Mutating a nanobody against a Thauera PglD N-terminal domain

A methionine on a beta strand sits at the heart of the site, flanked by other hydrophobic side chains, with a lysine to one side and an aspartate-bearing loop to the other. The target is a PglD N-terminal domain-containing protein from Thauera, possibly just one domain of it, and the binder is a 126-residue nanobody. All structures and binding effects here are computed, and none is measured.

Target sequence: MRKIMLIGAGAGVSEEAVRAAFARIAPVEWVIIVRDGNPELPLILVAADVSHIGVYDVLVRADGLSLAGKRVRAHAVLR

Starting nanobody: QVQLVESGGGLVQAGDSLRLSCAASGRFSFITIIGWFRQALGKEREFVAVIFWDIGITYYTDSVKGRFTISRDNAKNTVYLQMNSLKPEDTAVYYCARADKLKSGKVRSKDNYDYWGQGTQVTVSS

Backbone model:
């Protein structure tokens, strides 16, 4: 399992929308959305199984995903 | 083990500035967050500020926005809280706190943080 952070999603982003979009890239174990920082700029943490394509390929595919009307940037959590 | 050592507290006048430091030991991860909490006499420990170590994203409680700045120095494994325009209401023991794993999306909650410093007293007189 690796953790990927997505930054730049729309404020109304739901856990279900994140799971649906990210599942096209890799199996998702869980999603945490940090809303109590800046509600207009939620932070999304995705725990995903990267064993099939590797963390770098997951990042490339996750970067620029559209979530709640905005495109995110993806960052690897390497531990 | 992770250790956090705060410094920089003291007695100052209203309107003065102080800079607190939190020297952190151990290995950091991408999702490591380090925050400052404060506890005034007779009150519960409350959130002040947090920084996501690697990406540099910061959040502040409303009462300190524009006056306090959290920052970090990667080379020294140190987090700073620059406190400007201090008010008597800022008087408290300030604690550094660290989490290497998020238990929830509530980064302002003290329950998300596993490691705590001993605290440093800040006293602001009028």
């Amino acid at each position: 399992m690796r953790k990927i952070m997505l930054i730049g999603a729309g404020a109304g982003v739901s856990e279900e929308a994140v799971r649906a979009a990210f599942a096209r890239i890799a199996p998702v174990e869980w999603v945490i959305i940090v809303r109590d920082g800046n509600p207009e700029l939620p932070l999304i943490l995705v725990a995903a199984d990267v064993s099939h394509i590797g963390v770098y390929d997951v990042l490339v595919r996750a970067d620029g995903l559209s979530l709640a009307g905005k495109r995110v940037r993806a960052h690897a959590v390497l531990r | 083990q992770v250790q956090l050592v705060e410094s920089g507290g003291g007695l100052v006048q209203a309107g003065d500035s102080l800079r607190l430091s939190c020297a952190a030991s151990g290995r950091f991860s991408f999702i490591t967050i380090i925050g400052w909490f404060r506890q005034a006499l007779g009150k519960e420990r409350e959130f002040v500020a947090v920084i996501f170590w690697d990406i540099g994203i910061t959040y502040y409680t409303d009462s300190v926005k524009g006056r306090f700045t959290i920052s970090r120095d990667n080379a020294k494994n140190t987090v700073y809280l620059q406190m400007n325009s201090l008010k008597p209401e800022d008087t408290a023991v300030y604690y550094c706190a660290r989490a290497d794993k998020l238990k929830s999306g509530k980064v302002r909650s003290k329950d998300n943080y596993d490691y705590w410093g001993q605290g440093t007293q800040v006293t602001v007189s009028s």

Numbering runs sequentially along each chain, not by an antibody scheme. The nanobody's CDR1 loop lies over the target's Lys3, Met5 and Val77, CDR2 reaches from Met5 to Leu43, and CDR3 meets Leu45, Val34 and Asp36. Each round mutates the baseline, the best nanobody so far.

Q: Do isoleucine 55 to valine and lysine 106 to glycine strengthen, weaken or preserve binding?

A: They weaken it greatly, by this estimate. Ile55 in CDR2 rests on the target's Met5, while Lys106 in CDR3 only grazes Asp36. Valine is shorter and glycine may loosen the loop, but the variant has no reliable pose to show which matters.

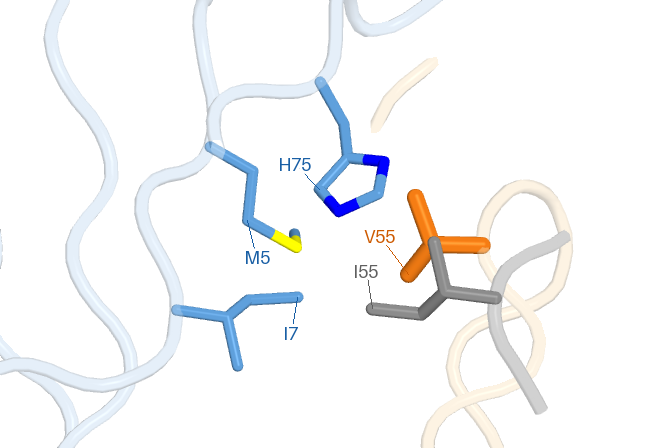
Isoleucine 55 to valine near the target's Met5, Ile7 and His75, with the old side chain gray, the new one orange and target residues blue. The close-ups each come from a single predicted structure, whose polar contacts are dashed; only those that persist from model to model count as bonds in the text.

Q: Is the binder worse after tyrosine 59 to aspartate and arginine 108 to asparagine?

A: Yes, it is predicted to bind far worse, with no clear placement. Tyr59 in CDR2 covers the target's Gly37, Asn38 and Leu43, and Arg108 in CDR3 hydrogen-bonds to Asp36 and Gly37. Shorter side chains probably cannot hold this loop as well.

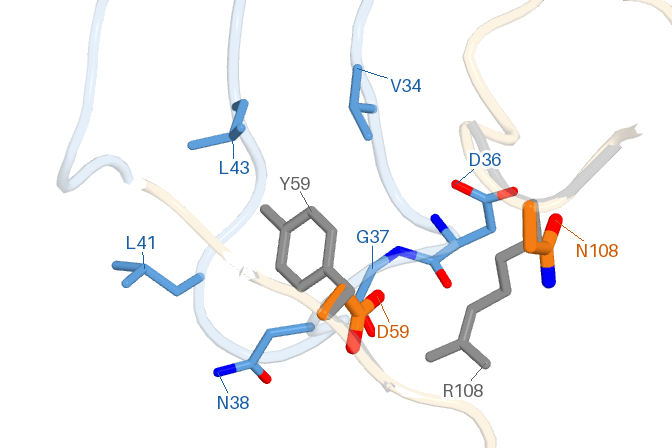
Tyrosine 59 to aspartate and arginine 108 to asparagine, overlaid on the baseline pose by the target's Asp36, Gly37 and Leu43.

Q: How does the variant with phenylalanine 52 to tryptophan and glycine 105 to alanine bind?

A: Much more weakly than the baseline, as modelled, and its position is uncertain. Phe52 in CDR2 spans the target's Met5 and Leu43, and Gly105 in CDR3 skims Ile32 through Asp36. Added bulk could crowd either spot.

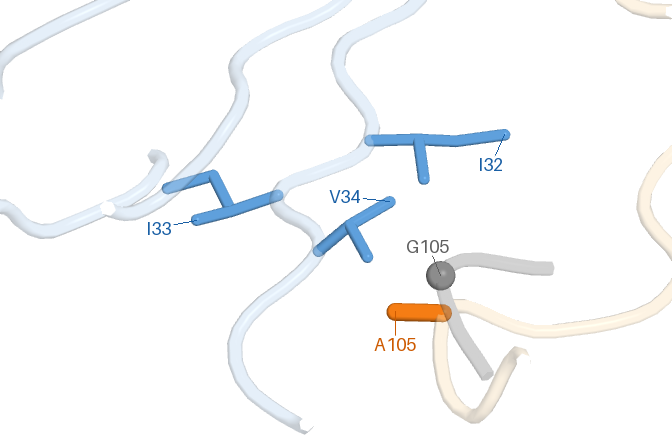
Glycine 105 to alanine beside the target's Ile32, Ile33 and Val34.

Q: Do isoleucine 55 to asparagine and valine 107 to histidine weaken or strengthen binding?

A: They are predicted to weaken it sharply, leaving no dependable pose. Ile55 contacts the target's Met5 and Val107 in CDR3 contacts Val34. Polar replacements plausibly suit these greasy partners poorly.

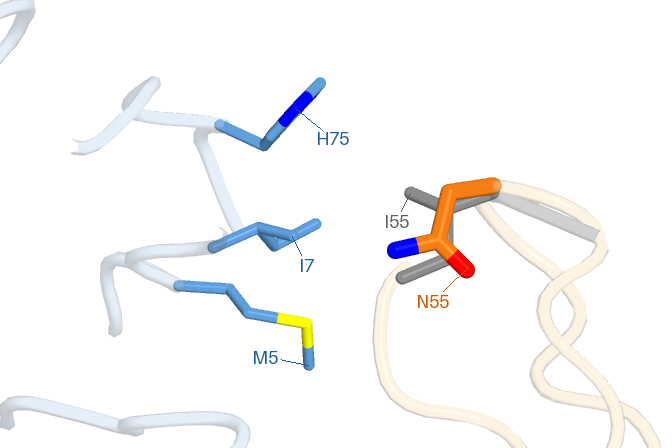
Isoleucine 55 to asparagine, overlaid on the baseline pose near the target's Met5, Ile7 and His75.

Q: Do tyrosine 59 to glutamate and valine 107 to aspartate leave binding intact?

A: No, computed binding is badly impaired and the pose is unresolved. The original residues lie against the target's Leu43 and Val34. Carboxylates are costly to bury there and may also repel its nearby Asp36.

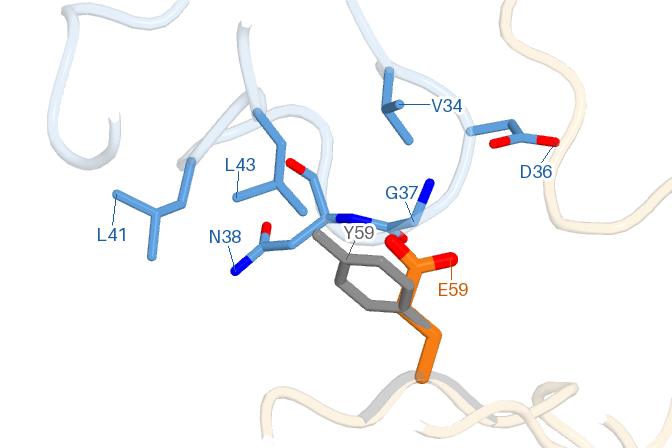
Tyrosine 59 to glutamate, overlaid on the baseline pose by the target's Asp36, Asn38 and Leu43.

Q: Do serine 29 to aspartate and serine 109 to tyrosine strengthen, weaken or preserve binding?

A: They weaken it severely, by this estimate, and no firm pose emerges. Ser29 in CDR1 merely brushes the target's Arg79, and Ser109 in CDR3 brushes Asp36. Such light contacts do not explain the loss.

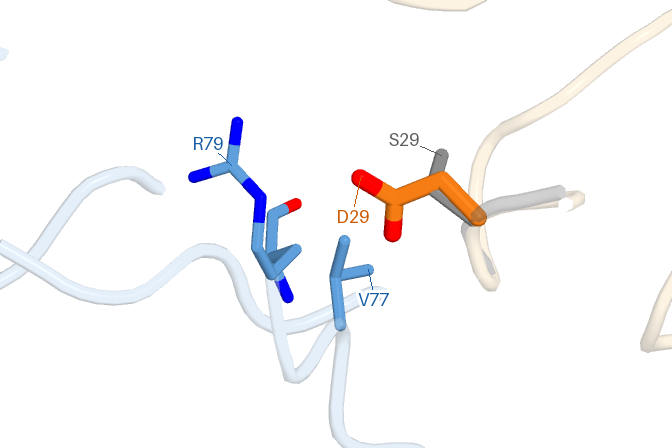
Serine 29 to aspartate, overlaid on the baseline pose near the target's Val77 and Arg79.

Q: Is the binder worse after isoleucine 31 to leucine and isoleucine 57 to arginine?

A: Yes, far worse in the prediction, without a trustworthy pose. Ile31 in CDR1 touches the target's Lys3, Leu45 and Val77, and Ile57 in CDR2 sits on Ile7 and Leu43. A charge on that hydrophobic pair is the likelier problem, though it is not tested alone.

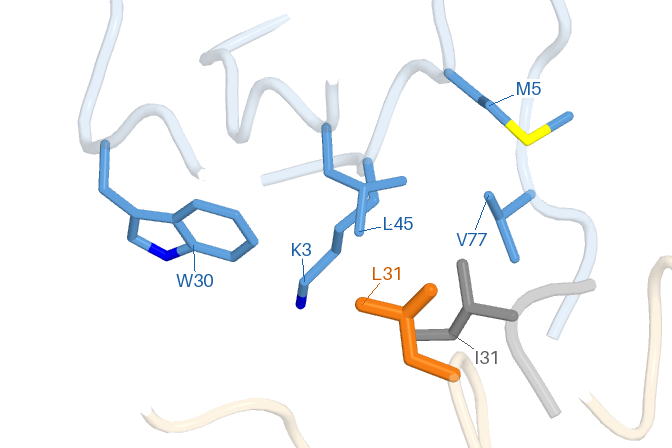
Isoleucine 31 to leucine among the target's Lys3, Met5, Trp30, Leu45 and Val77.

Q: How does the variant with tyrosine 59 to tryptophan and arginine 108 to proline bind?

A: It is expected to bind far more weakly, and cannot be placed with confidence. Tryptophan may fit Tyr59's space poorly. Proline lacks both a backbone NH and arginine's polar tip, so it probably disrupts hydrogen bonding to the target's Asp36 and Gly37.

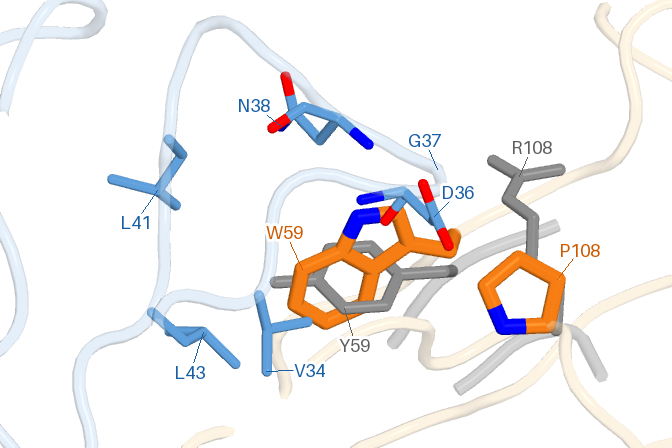
Tyrosine 59 to tryptophan and arginine 108 to proline by the target's Asp36, Gly37 and Leu43.

Q: Do tyrosine 59 to aspartate and arginine 108 to alanine weaken or strengthen binding?

A: They weaken predicted binding heavily, and the pose is unclear. Alanine can keep a backbone hydrogen bond but cannot reach along the target's Asp36 and Gly37 as arginine does. Asp59 also removes the ring from Leu43, so either mutation could be responsible.

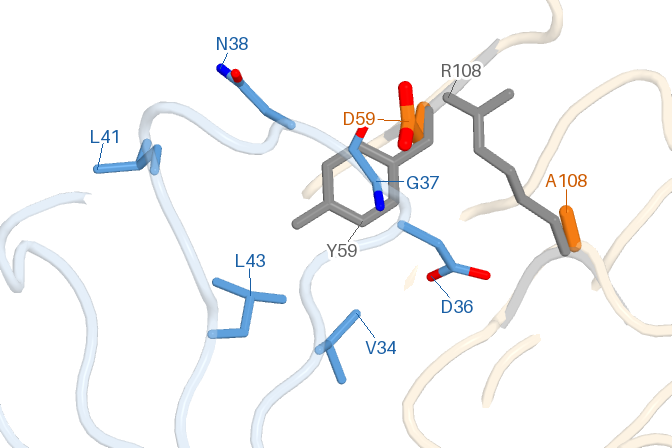
Tyrosine 59 to aspartate and arginine 108 to alanine, overlaid on the baseline pose by the target's Asp36, Gly37 and Leu43.

Q: Do isoleucine 31 to phenylalanine and valine 107 to isoleucine leave binding intact?

A: Yes, and they are predicted to improve it. Phe31 keeps the target's Lys3 and Leu45, gives up Val77, and reaches Met5 and Trp30. Ile107 keeps Val34 and the backbone hydrogen bond to Asp36, and adds Gly37. Larger hydrophobic side chains seem to fill spare room, and both enter the baseline.

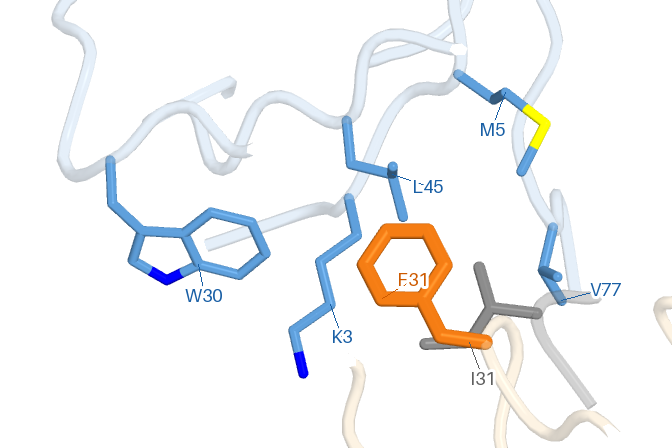
Isoleucine 31 to phenylalanine among the target's Lys3, Met5, Trp30, Leu45 and Val77.

Q: Do phenylalanine 52 to leucine and isoleucine 55 to asparagine strengthen, weaken or preserve binding?

A: They weaken it, by this estimate. Leu52 only grazes the target's Met5 and Leu43, where the ring packed, and Asn55 likewise slips from Met5. The binder's Phe31 trades Trp30 for Val77. Thinner cover over the methionine is a likely cause.

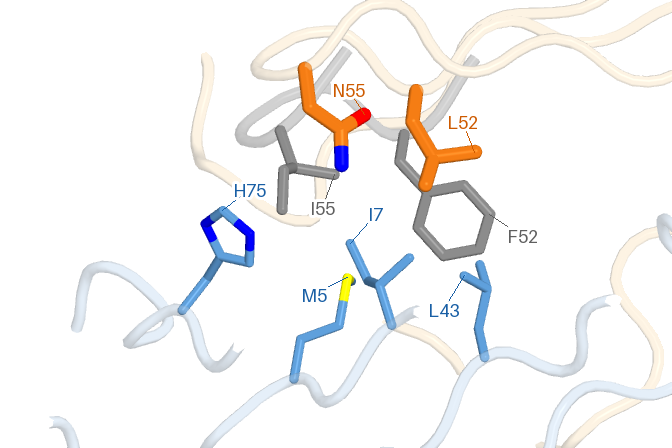
Phenylalanine 52 to leucine and isoleucine 55 to asparagine near the target's Met5, Ile7 and Leu43.

Q: Is the binder worse after phenylalanine 30 to isoleucine and isoleucine 55 to valine?

A: No, it is predicted to bind better, and both mutations are kept. Ile30 in CDR1 retains the target's Lys3, Met5 and Ala76 and exchanges Val77 for His75. Val55 adds His75 to Met5, and the binder's Phe31 gains Ile4. Smaller hydrophobic residues may let the loops settle closer. With Val55 tolerated here, suspicion in round one shifts toward Gly106, although the baseline differs.

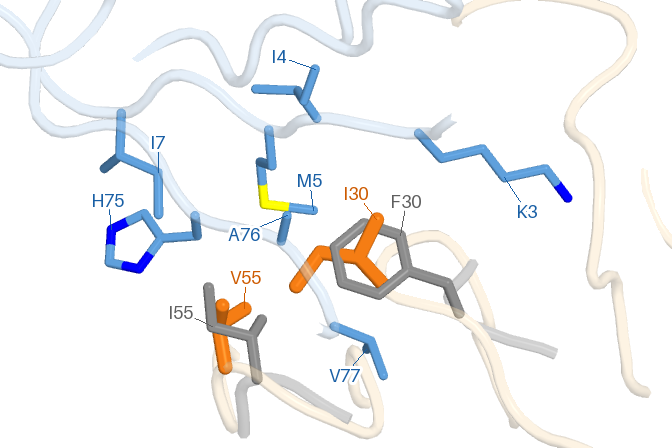
Phenylalanine 30 to isoleucine and isoleucine 55 to valine near the target's Lys3, Met5, His75 and Ala76.

Q: How does the variant with phenylalanine 52 to tyrosine and aspartate 54 to phenylalanine bind?

A: Far more weakly than the baseline, as computed, with no convincing pose. Asp54 in CDR2 makes only glancing contact with the target's Val77, whereas Phe52 packs on Met5 and Leu43. Tyrosine's hydroxyl may be hard to accommodate there.

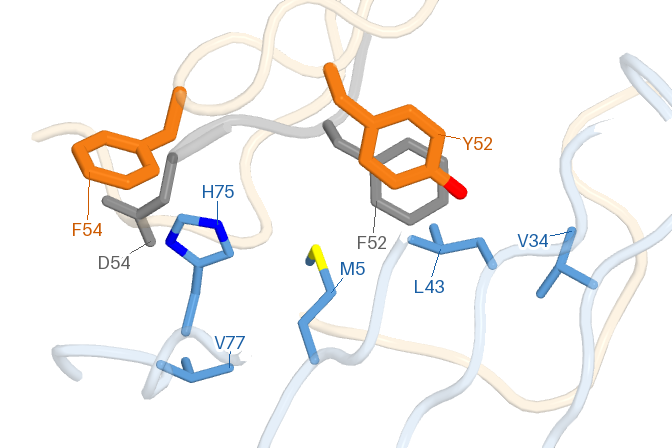
Phenylalanine 52 to tyrosine and aspartate 54 to phenylalanine near the target's Met5, Leu43 and Val77.

Q: Do aspartate 100 to tyrosine and serine 104 to methionine weaken or strengthen binding?

A: They weaken it in the model. In CDR3, Tyr100 keeps the backbone hydrogen bond to the target's Lys3, but Met104 loses serine's faint contact with Ile32. The binder's Asp54 gains Val77 and a hydrogen bond to Leu78, and its Lys101 gains Ile32. However, its Ile30 leaves Lys3 and Met5 and its Phe31 leaves Ile4, which may outweigh those gains.

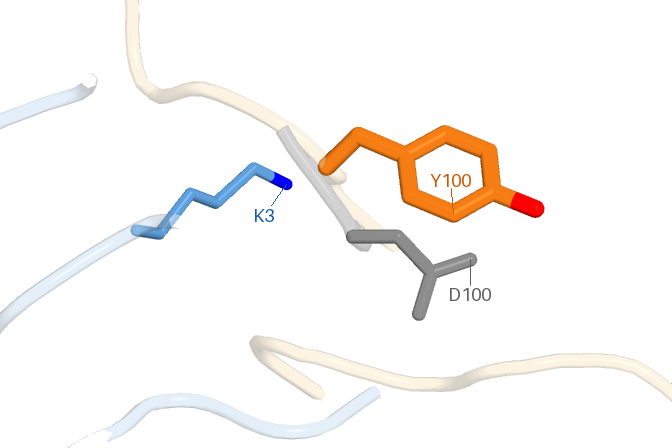
Aspartate 100 to tyrosine beside the target's Lys3.

Q: Do lysine 103 to proline and lysine 106 to phenylalanine leave binding intact?

A: No, predicted binding falls steeply and the pose becomes uncertain. These CDR3 lysines only skim the target's Ile32 and Asp36, so contacts explain little. Altered loop shape or lost positive charge could matter.

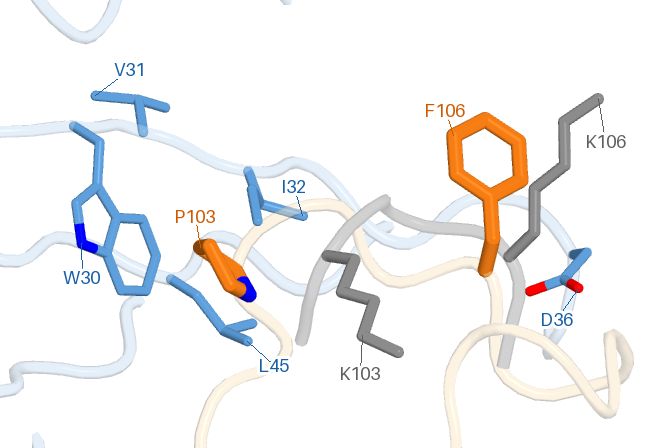
Lysine 103 to proline and lysine 106 to phenylalanine, overlaid on the baseline pose near the target's Ile32 and Asp36.

Q: Do serine 29 to aspartate and aspartate 54 to phenylalanine strengthen, weaken or preserve binding?

A: They strengthen it, by this estimate, and both are kept. Two marginal contacts become substantial: Asp29 forms a salt bridge with the target's Lys3, and Phe54 packs on Val77. The binder's Val55 gains Ile7, while its Ile30 loses Met5. Each mutation appeared earlier in a losing pair, which points toward Tyr109 and Tyr52 as the trouble then, though on earlier baselines.

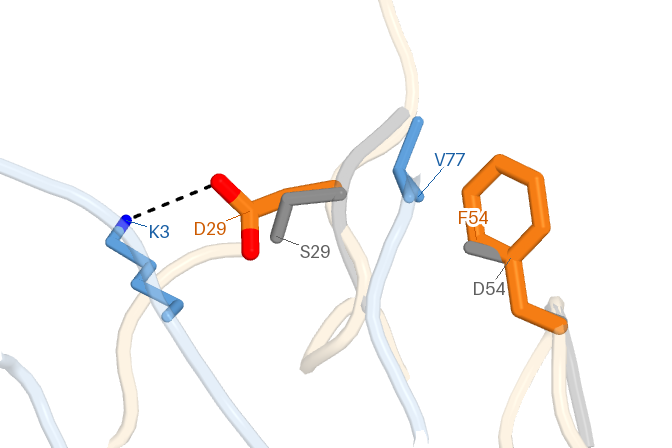
Serine 29 to aspartate and aspartate 54 to phenylalanine by the target's Lys3 and Val77.

The best design overall carries Asp29, Ile30, Phe31, Phe54, Val55 and Ile107. It is predicted to bind far better than the start, with a confidently modelled interface.

Final nanobody: QVQLVESGGGLVQAGDSLRLSCAASGRFDIFTIIGWFRQALGKEREFVAVIFWFVGITYYTDSVKGRFTISRDNAKNTVYLQMNSLKPEDTAVYYCARADKLKSGKIRSKDNYDYWGQGTQVTVSS

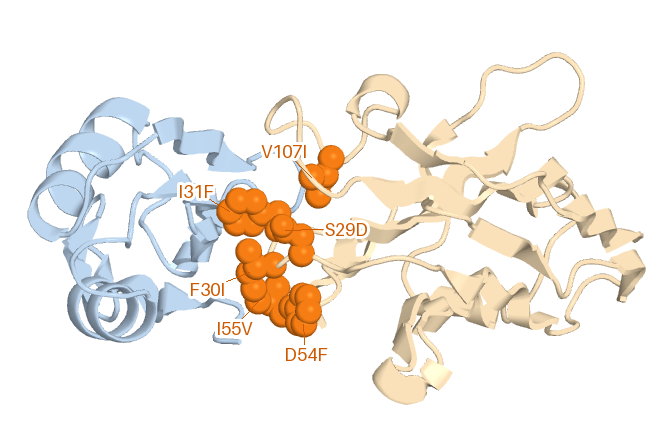
The final complex, with the target pale blue, the binder pale orange and side chains that differ from the start as orange spheres.

The predictions favor fitted hydrophobic cover around the target's Met5: aromatic rings at binder positions 31 and 52, branched aliphatic residues at 30, 55 and 57, and Leu102 against the target's Leu45. At the edge, they favor an acid at 29 for the target's Lys3 and a ring at 54 for its Val77. Along its Val34 to Asn38 stretch, they favor the binder's Tyr59, Ile107 and Arg108, with the backbone hydrogen bonds to Asp36 preserved.

They disfavor polar or charged residues at binder positions 55, 57 and 107, every replacement tried at 52, 59 and 108, and the glycine, proline and bulkier substitutions tried in CDR3 at 103 to 106 and 109. Because all mutations come in pairs, each single-position preference remains an inference.